Side-chain changes in a minibinder for a Vitrella SKP1 component protein

The target was the SKP1 component POZ domain-containing protein from Vitrella brassicaformis, possibly a single domain of it.

Target sequence: MIKVQSADGELVEIPLEAARRSNVVKGILEGASDESQITLPIDAHLLNMVFHKYCGHYAGREIPVIKPPLQSTDHIGEVLLLEREVLGTADRQELYQVMKAADCLDLQSLLQLTYAAMACHIRFDQTGPAVALSKRSRLVKL

Starting binder sequence: MFEAFRDYLRDDLGFTPERAEEFIEWIRESSRKHPWFMDYLIERARQLANNPKLPPEKREIYRKLERELIEIRRAQ

Predicted complex (target, then binder):
């Protein structure tokens, strides 16, 4: 476990395997002479989503590559399912925050997932009956 | 410039105007670092621009979005 101080001042403990998936954190750990606490400009909630939820889902496994382009309705459904099951983002603004965190941390697999999910959220012209995206300014929770 | 993209961010993603401008700037920086990054958005905009189930005015919005995203990528 490594200790990370968040942007909102909380101490978050992260498994070493999860930390090594971030090229930024990996580089800090490789450059450090001791196992001192590190500070990241990311709120604790986002650190937990990234390092406990996302990385925990893939603990001890290879993370699958999400290839562009999004060729089919089934592929879009697979991406949105991954977002829901792996990340559990409450809304599209939280997805954006996770995406920014993934970019800050240089966590390429998560960046790919969040970008693919953002692209899938471009106008659901075939979304289920509970969601109507045909008009202005409508927030849809996922 | 990028008005179709701003409409996408506000109407489809629910961004405030401030967050939309922040995201556009972030996309410009990220596309320099990660050229593959734009491929997801460009392909999705292209699919919507060619979707016959959408009204013609919506298809045109997505054509403009596709062109703006390609220009962002090309400007890298």
């Amino acid at each position: 476990m490594i200790k990370v101080q968040s942007a909102d001042g909380e101490l978050v403990e992260i498994p070493l395997e999860a930390a090594r998936r971030s090229n930024v954190v990996k580089g800090i750990l490789e450059g450090a002479s001791d196992e001192s606490q590190i500070t990241l400009p990311i709120d604790a909630h986002l650190l937990n989503m990234v390092f406990h939820k996302y990385c925990g889902h893939y603990a001890g496994r290879e993370i699958p590559v999400i290839k562009p382009p999004l060729q089919s309705t089934d592929h879009i459904g697979e991406v949105l399912l991954l977002e829901r099951e792996v990340l559990g983002t409450a809304d599209r603004q939280e997805l954006y925050q996770v995406m920014k965190a993934a970019d800050c941390l240089d966590l390429q697999s998560l960046l790919q997932l969040t970008y693919a999910a953002m692209a899938c959220h471009i106008r659901f012209d075939q979304t289920g009956p509970a969601v109507a995206l045909s008009k202005r300014s409508r927030l849809v929770k996922l | 410039m990028f008005e179709a993209f701003r409409d996408y961010l506000r109407d489809d993603l629910g961004f405030t105007p401030e967050r939309a401008e922040e995201f556009i700037e972030w996309i410009r920086e990220s596309s320099r670092k990660h050229p593959w990054f734009m491929d997801y958005l460009i392909e999705r905009a292209r699919q919507l621009a060619n979707n016959p189930k959408l009204p013609p005015e919506k298809r045109e919005i997505y054509r403009k979005l596709e062109r703006e995203l390609i220009e962002i990528r090309r400007a890298q």

All structures and outcomes here came from computation, so better and worse refer to predictions rather than measured affinities.

The first trial changed Trp26 to Arg in the binder's second helix, and the variant was predicted to bind worse than the starting design. The tryptophan had rested against the target's Met99, Asp103 and Tyr115 and formed a hydrogen bond with Asp103. With arginine, the binder could not be placed reliably. A positive charge might seem a good partner for an aspartate, but it probably could not replace a broad ring over this partly nonpolar surface.

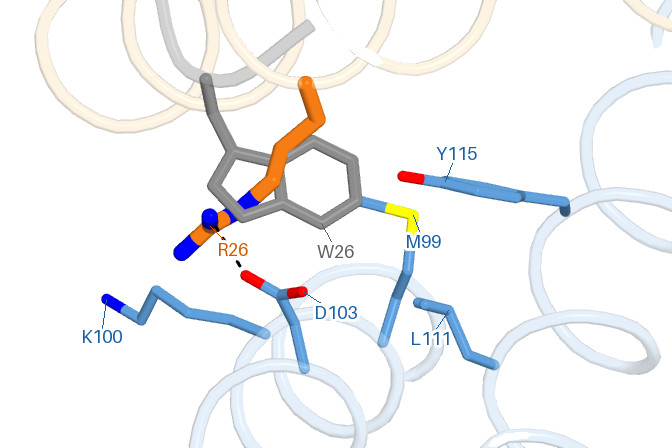
Trp26 to Arg near target Met99, Asp103 and Tyr115, with the old side chain gray, the new one orange and target residues blue. Here and below, any dashes link polar atoms that lie close in one sampled model; the description keeps to bonds found in a majority of the models.

The second trial combined Tyr8 to Trp in the first helix with Tyr40 to Val in the third, and the pair was predicted to be harmless. Trp8 still touched the target's Ile122 but lacked the tyrosine's hydrogen bond to the Met118 backbone. Val40 met only target Ala119, whereas Tyr40 had spanned Ile66 to Pro68, Tyr115 and Ala116. The binder shifted, and new hydrogen bonds, including one from its His34 to target Tyr115, may have offset the losses. The starting design remained the current lead.

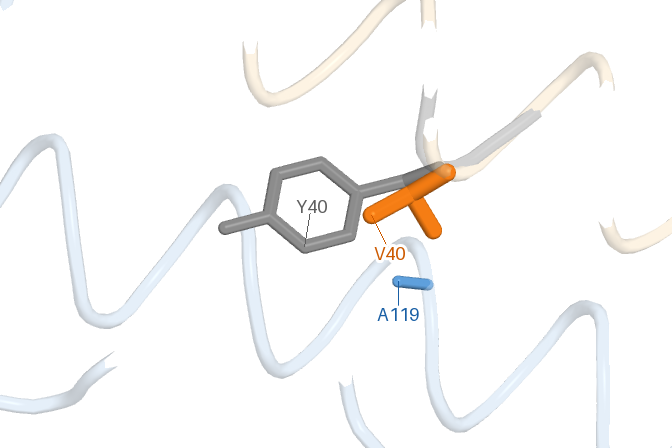
Tyr40 to Val beside target Ala119, with the old binder overlaid on the new pose.

In the third trial, Glu22 to Trp in the second helix was computed to be unfavorable. The glutamate had formed a salt bridge with the target's Lys100, which a neutral ring cannot do. No dependable pose emerged for the variant, so either the lost charge or the added bulk could have been responsible.

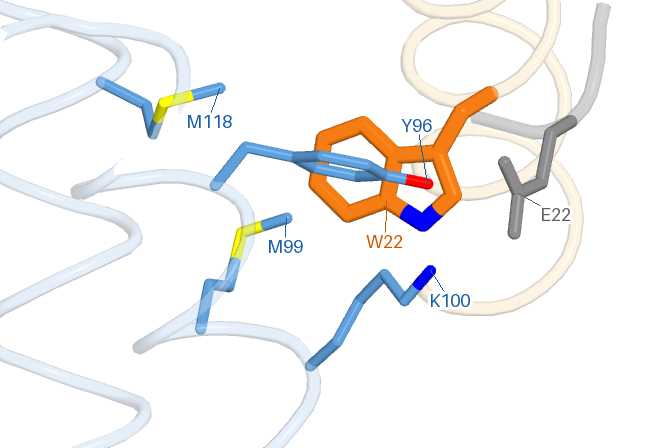
Glu22 to Trp near target Tyr96 and Lys100, with the variant overlaid on the earlier pose.

The fourth trial made Leu13 to Phe in the first helix and Phe37 to Leu in the third, and it outperformed the current lead in silico by a wide margin. Like the leucine, Phe13 lay against the target's Arg92 and Met118, but it reached Leu95 in place of His121. Leu37 kept the old contact with target Tyr115 and added Leu111 and Gln112. The binder also moved, bringing its Phe5 onto target Met118 and its Arg19 into a hydrogen bond with Gln93. Both sites stayed hydrophobic, which suggests a better match of shape, although neither change could be credited alone. Both were carried forward.

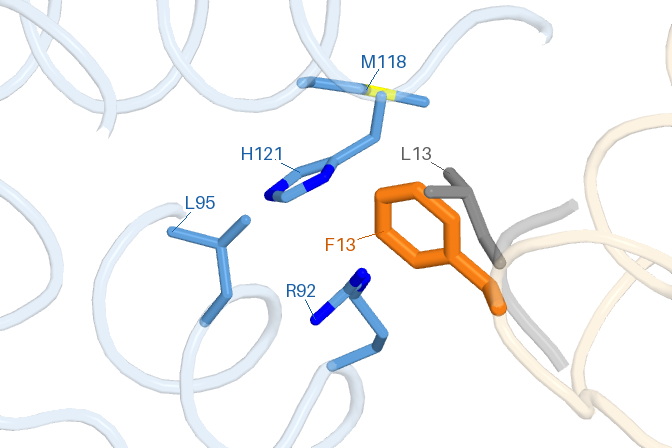
Leu13 to Phe among target Arg92, Leu95, Met118 and His121.

Arg19 to Asn and Glu22 to Tyr, both in the second helix, made up the fifth trial, which was predicted to bind much worse. Arginine had bonded to the target's Gln93 and leaned on Tyr96, while the shorter asparagine only grazed them. Tyr22 settled against Tyr96, which the glutamate had merely brushed. The pose shifted, and binder Ser30 lost its hydrogen bond to target Asp103. The new aromatic contact apparently did not make up for the disturbance along this helix.

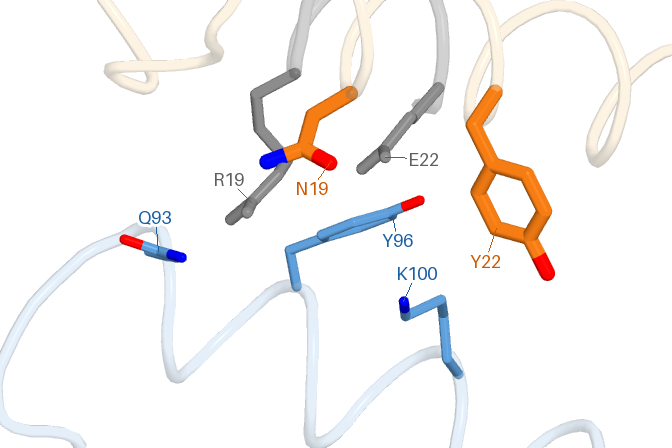
Arg19 to Asn and Glu22 to Tyr near target Gln93, Tyr96 and Lys100.

The sixth trial changed Ser30 to Val, farther along the second helix, and this was predicted to be helpful. Serine had formed hydrogen bonds with the target's Asp103 and Tyr115, whereas valine simply sat against Asp103. Elsewhere, binder Tyr40 gained target Lys67 and binder Tyr62 lost Arg123. Hydrogen bonds at an interface replace bonds to water and can add little, so a compact nonpolar group may have filled this space more usefully. The variant became the current lead.

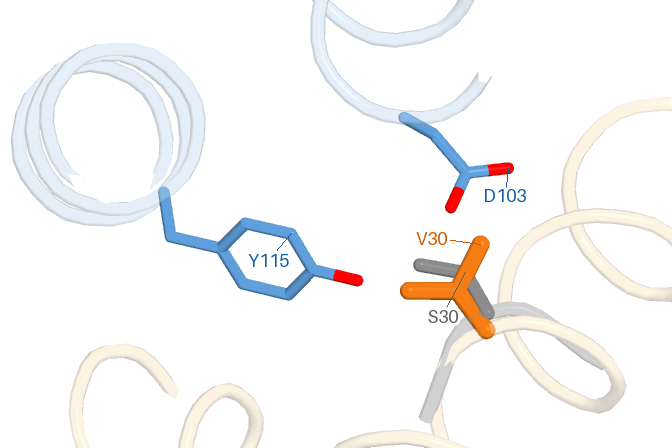
Ser30 to Val beside target Asp103 and Tyr115, with the old binder overlaid on the new pose.

In the seventh trial, Arg19 to Gln was computed to be neutral and was not kept. Glutamine gave up the hydrogen bond to the target's Gln93 and the packing against Tyr96, but it also removed a positive charge close to target Lys100. Binder Phe15 picked up contact with Gln93. These effects may have cancelled, and the arginine's hydrogen bond appeared dispensable.

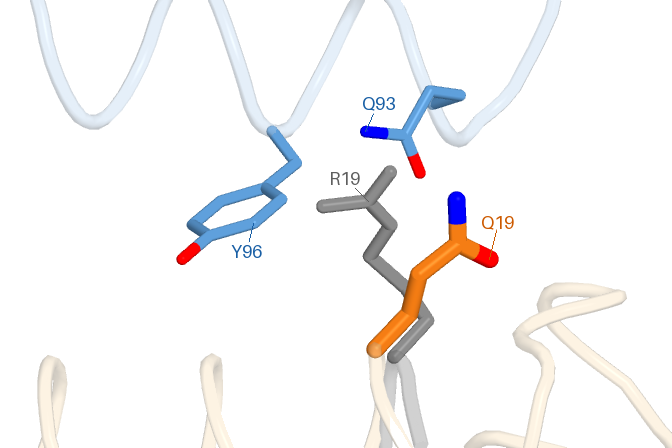
Arg19 to Gln near target Gln93 and Tyr96.

The eighth trial, Glu43 to Asp in the third helix, was predicted to be harmless and left the current lead in place. Both acids touched Pro69 in a loop of the target. Shortening the side chain by one carbon preserved its charge and its partner, which probably explained the tolerance.

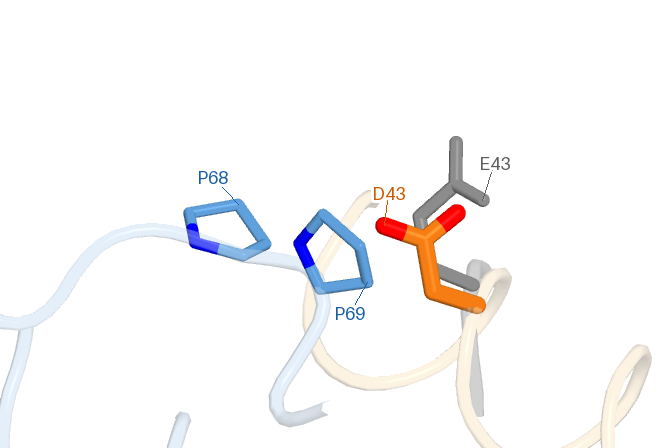
Glu43 to Asp beside target Pro68 and Pro69.

Phe5 to Leu, in the first helix, performed about as well in silico as the current lead in the ninth trial and was set aside. The ring had touched the target's Met118, while the smaller leucine found no lasting partner. Binder Tyr8, Phe13 and Phe23 also lay against that methionine in the current lead, so the contact may have been redundant.

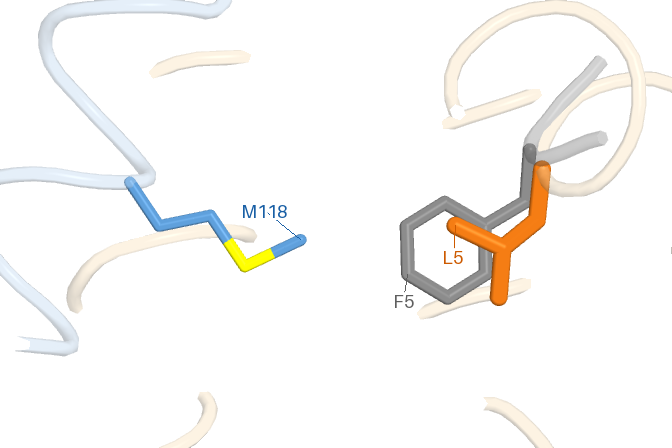
Phe5 to Leu near target Met118.

The tenth trial changed Trp26 to Phe, which was computed to be neutral and was not adopted. Phenylalanine covered the same target residues as tryptophan, namely Tyr96, Met99, Lys100 and Asp103, and binder Val30 gained contact with Tyr115. Taken with the earlier arginine, this suggested that the site needed a flat hydrophobic face more than it needed the indole's hydrogen bond donor.

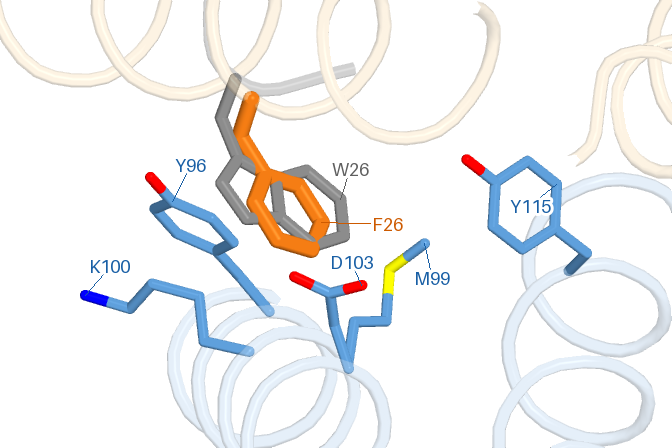
Trp26 to Phe against target Tyr96, Met99, Lys100 and Asp103.

The eleventh trial paired Arg19 to Leu with Glu22 to Phe and was computed to be strongly unfavorable. Arginine had engaged the target's Gln93 and Tyr96, and glutamate had only skimmed Tyr96 and Lys100. The variant had no reliable pose from which to read new contacts. Every aromatic tried at position 22 had come with a predicted loss, so a ring may suit this polar edge poorly, though Leu19 could have shared the blame.

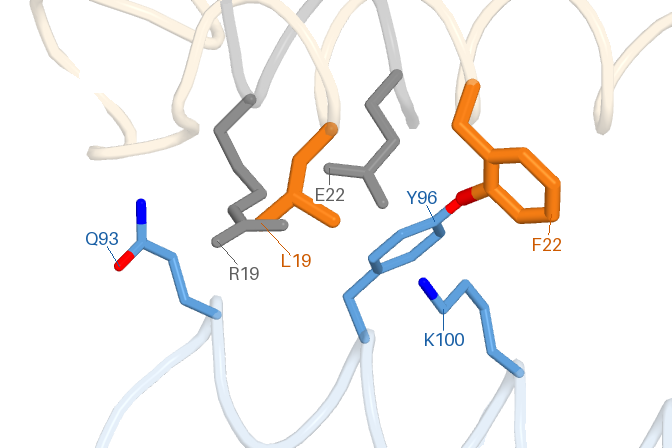
Arg19 to Leu and Glu22 to Phe near target Gln93, Tyr96 and Lys100.

In the twelfth trial, Leu37 to Phe and Met38 to Tyr, neighbors in the third helix, underperformed badly in silico. The restored phenylalanine touched the target's Tyr115 and Met118 but gave up Leu111 and Gln112. Met38 had hardly reached Tyr115, and Tyr38 made no consistent contact. Binder Phe5 and Leu41 lost target Met118, although binder Asp11 gained a salt bridge with Arg123. The result agreed with leucine fitting position 37 better, but Tyr38 prevented a clean test.

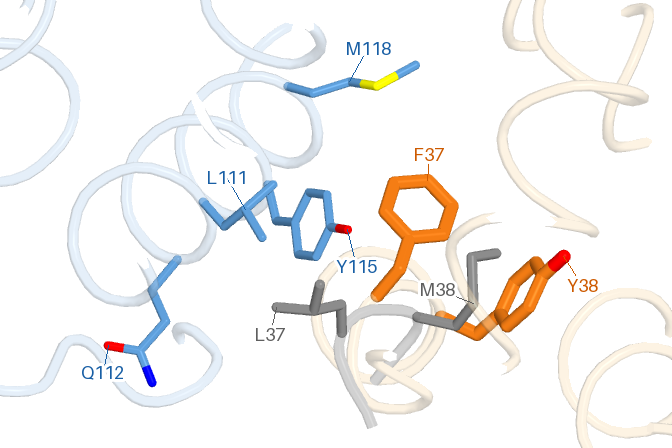
Leu37 to Phe and Met38 to Tyr near target Leu111, Gln112, Tyr115 and Met118.

The thirteenth trial introduced Phe23 to Pro and Val30 to Phe in the second helix, and together they were predicted to be very harmful. Phe23 had covered the target's Tyr96, Met99 and Met118, of which proline retained only Tyr96. Phe30 reached beyond target Asp103 to Leu111 and Tyr115. Proline lacks the backbone hydrogen that a helix uses for bonding, so it plausibly weakened the helix as well as the packing. The effect of Phe30 could not be separated out.

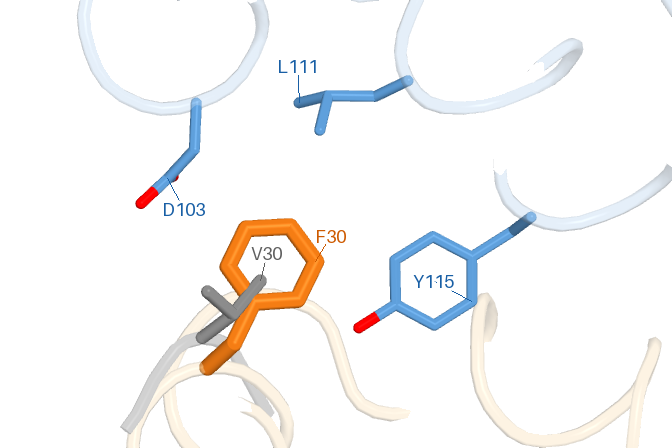
Val30 to Phe among target Asp103, Leu111 and Tyr115.

Asp12 to Thr, in the first helix, was predicted to be harmless in the fourteenth trial and was not retained. Aspartate had lain loosely near the target's Arg92, His121, Ile122 and Gln126. Threonine touched His121 and made a backbone hydrogen bond to Arg92. The charge seemed unnecessary, and the closer contacts brought no clear computed gain.

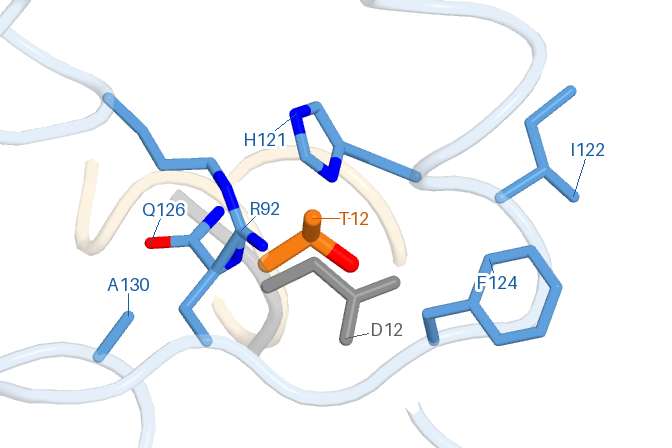
Asp12 to Thr near target Arg92, His121, Ile122 and Gln126.

The fifteenth trial combined Arg44 to Tyr in the third helix with Asn51 to Trp in the following loop, and the variant was predicted to bind far worse. Arginine had lain along the target's Ala119 and Ile122. Tyrosine kept Ala119 but turned toward Pro68, Leu70 and Ala116, while Trp51 reached target Arg123 from a previously unengaged position. The binder moved, its Phe5 and Tyr8 losing their hold on target Met118 and its Phe13 leaving Leu95. The new rings may have won local contacts at the expense of the first helix's fit.

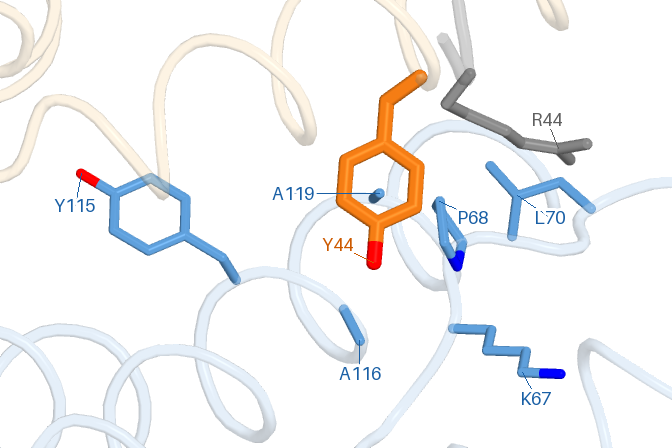
Arg44 to Tyr near target Pro68, Leu70, Ala116 and Ala119, with the old binder overlaid on the new pose.

In the sixteenth trial, Val30 to Ile in the second helix and Asp39 to Leu in the third underperformed in silico. Isoleucine added the target's Tyr115 to valine's contact with Asp103, and Leu39 pressed on target Pro68, which aspartate had scarcely met. Binder Trp26, however, lost Asp103. The larger residue at position 30 may have displaced it, but the contacts did not clearly explain the decline.

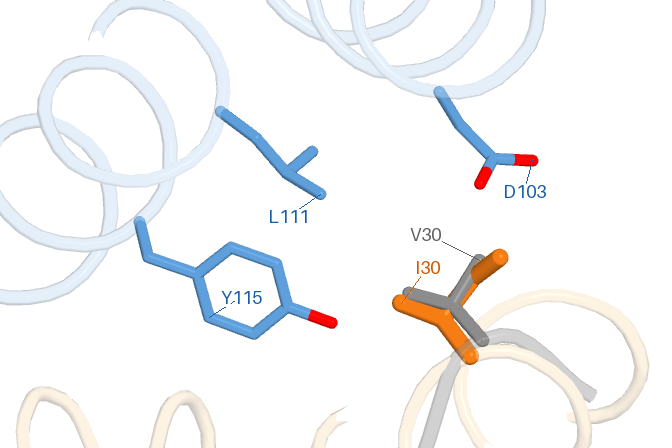
Val30 to Ile near target Asp103, Leu111 and Tyr115.

The best design overall came from the sixth trial and carried Leu13 to Phe, Ser30 to Val and Phe37 to Leu. It was predicted to bind far better than the starting design, with a confidently modelled interface.

Final binder sequence: MFEAFRDYLRDDFGFTPERAEEFIEWIREVSRKHPWLMDYLIERARQLANNPKLPPEKREIYRKLERELIEIRRAQ

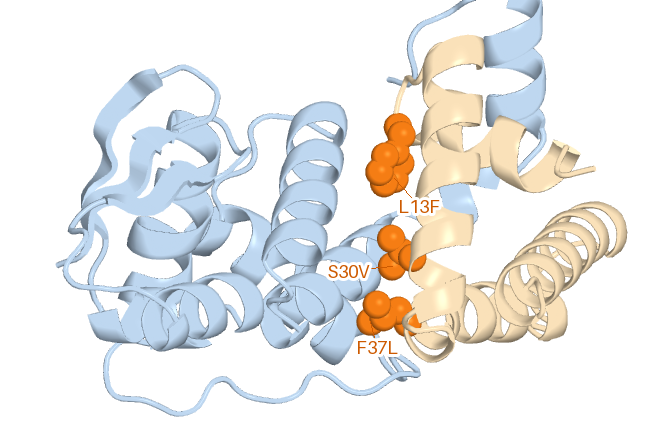
The final complex, with the target pale blue, the binder pale orange and side chains that differ from the start as orange spheres.

The predictions favored well-fitted hydrophobic side chains across the target's helical surface. Binder Phe13 covered target Leu95 and Met118, and binder Leu37 covered Leu111, Gln112 and Tyr115, a combination supported as a pair. Binder Phe23 and an aromatic at position 26, either Trp or Phe, covered target Tyr96 and Met99, while position 30 did best with a compact valine beside target Asp103. Binder Tyr8, Tyr40, Leu41 and Arg44 extended the interface toward target Ile122 and the loop around Pro68, although the two tyrosines could be replaced together in the starting design. Positions 5, 12, 19 and 43 tolerated modest changes.

The predictions argued against arginine at binder position 26 and aromatics at 22. With less certainty, because the changes came in pairs, they also disfavored proline at 23, residues larger than valine at 30, and rings at 37 and 38 or at 44 and 51. Added bulk often made new contacts in designs that fared worse, so the models favored side chains that filled their own site without disturbing the packing elsewhere.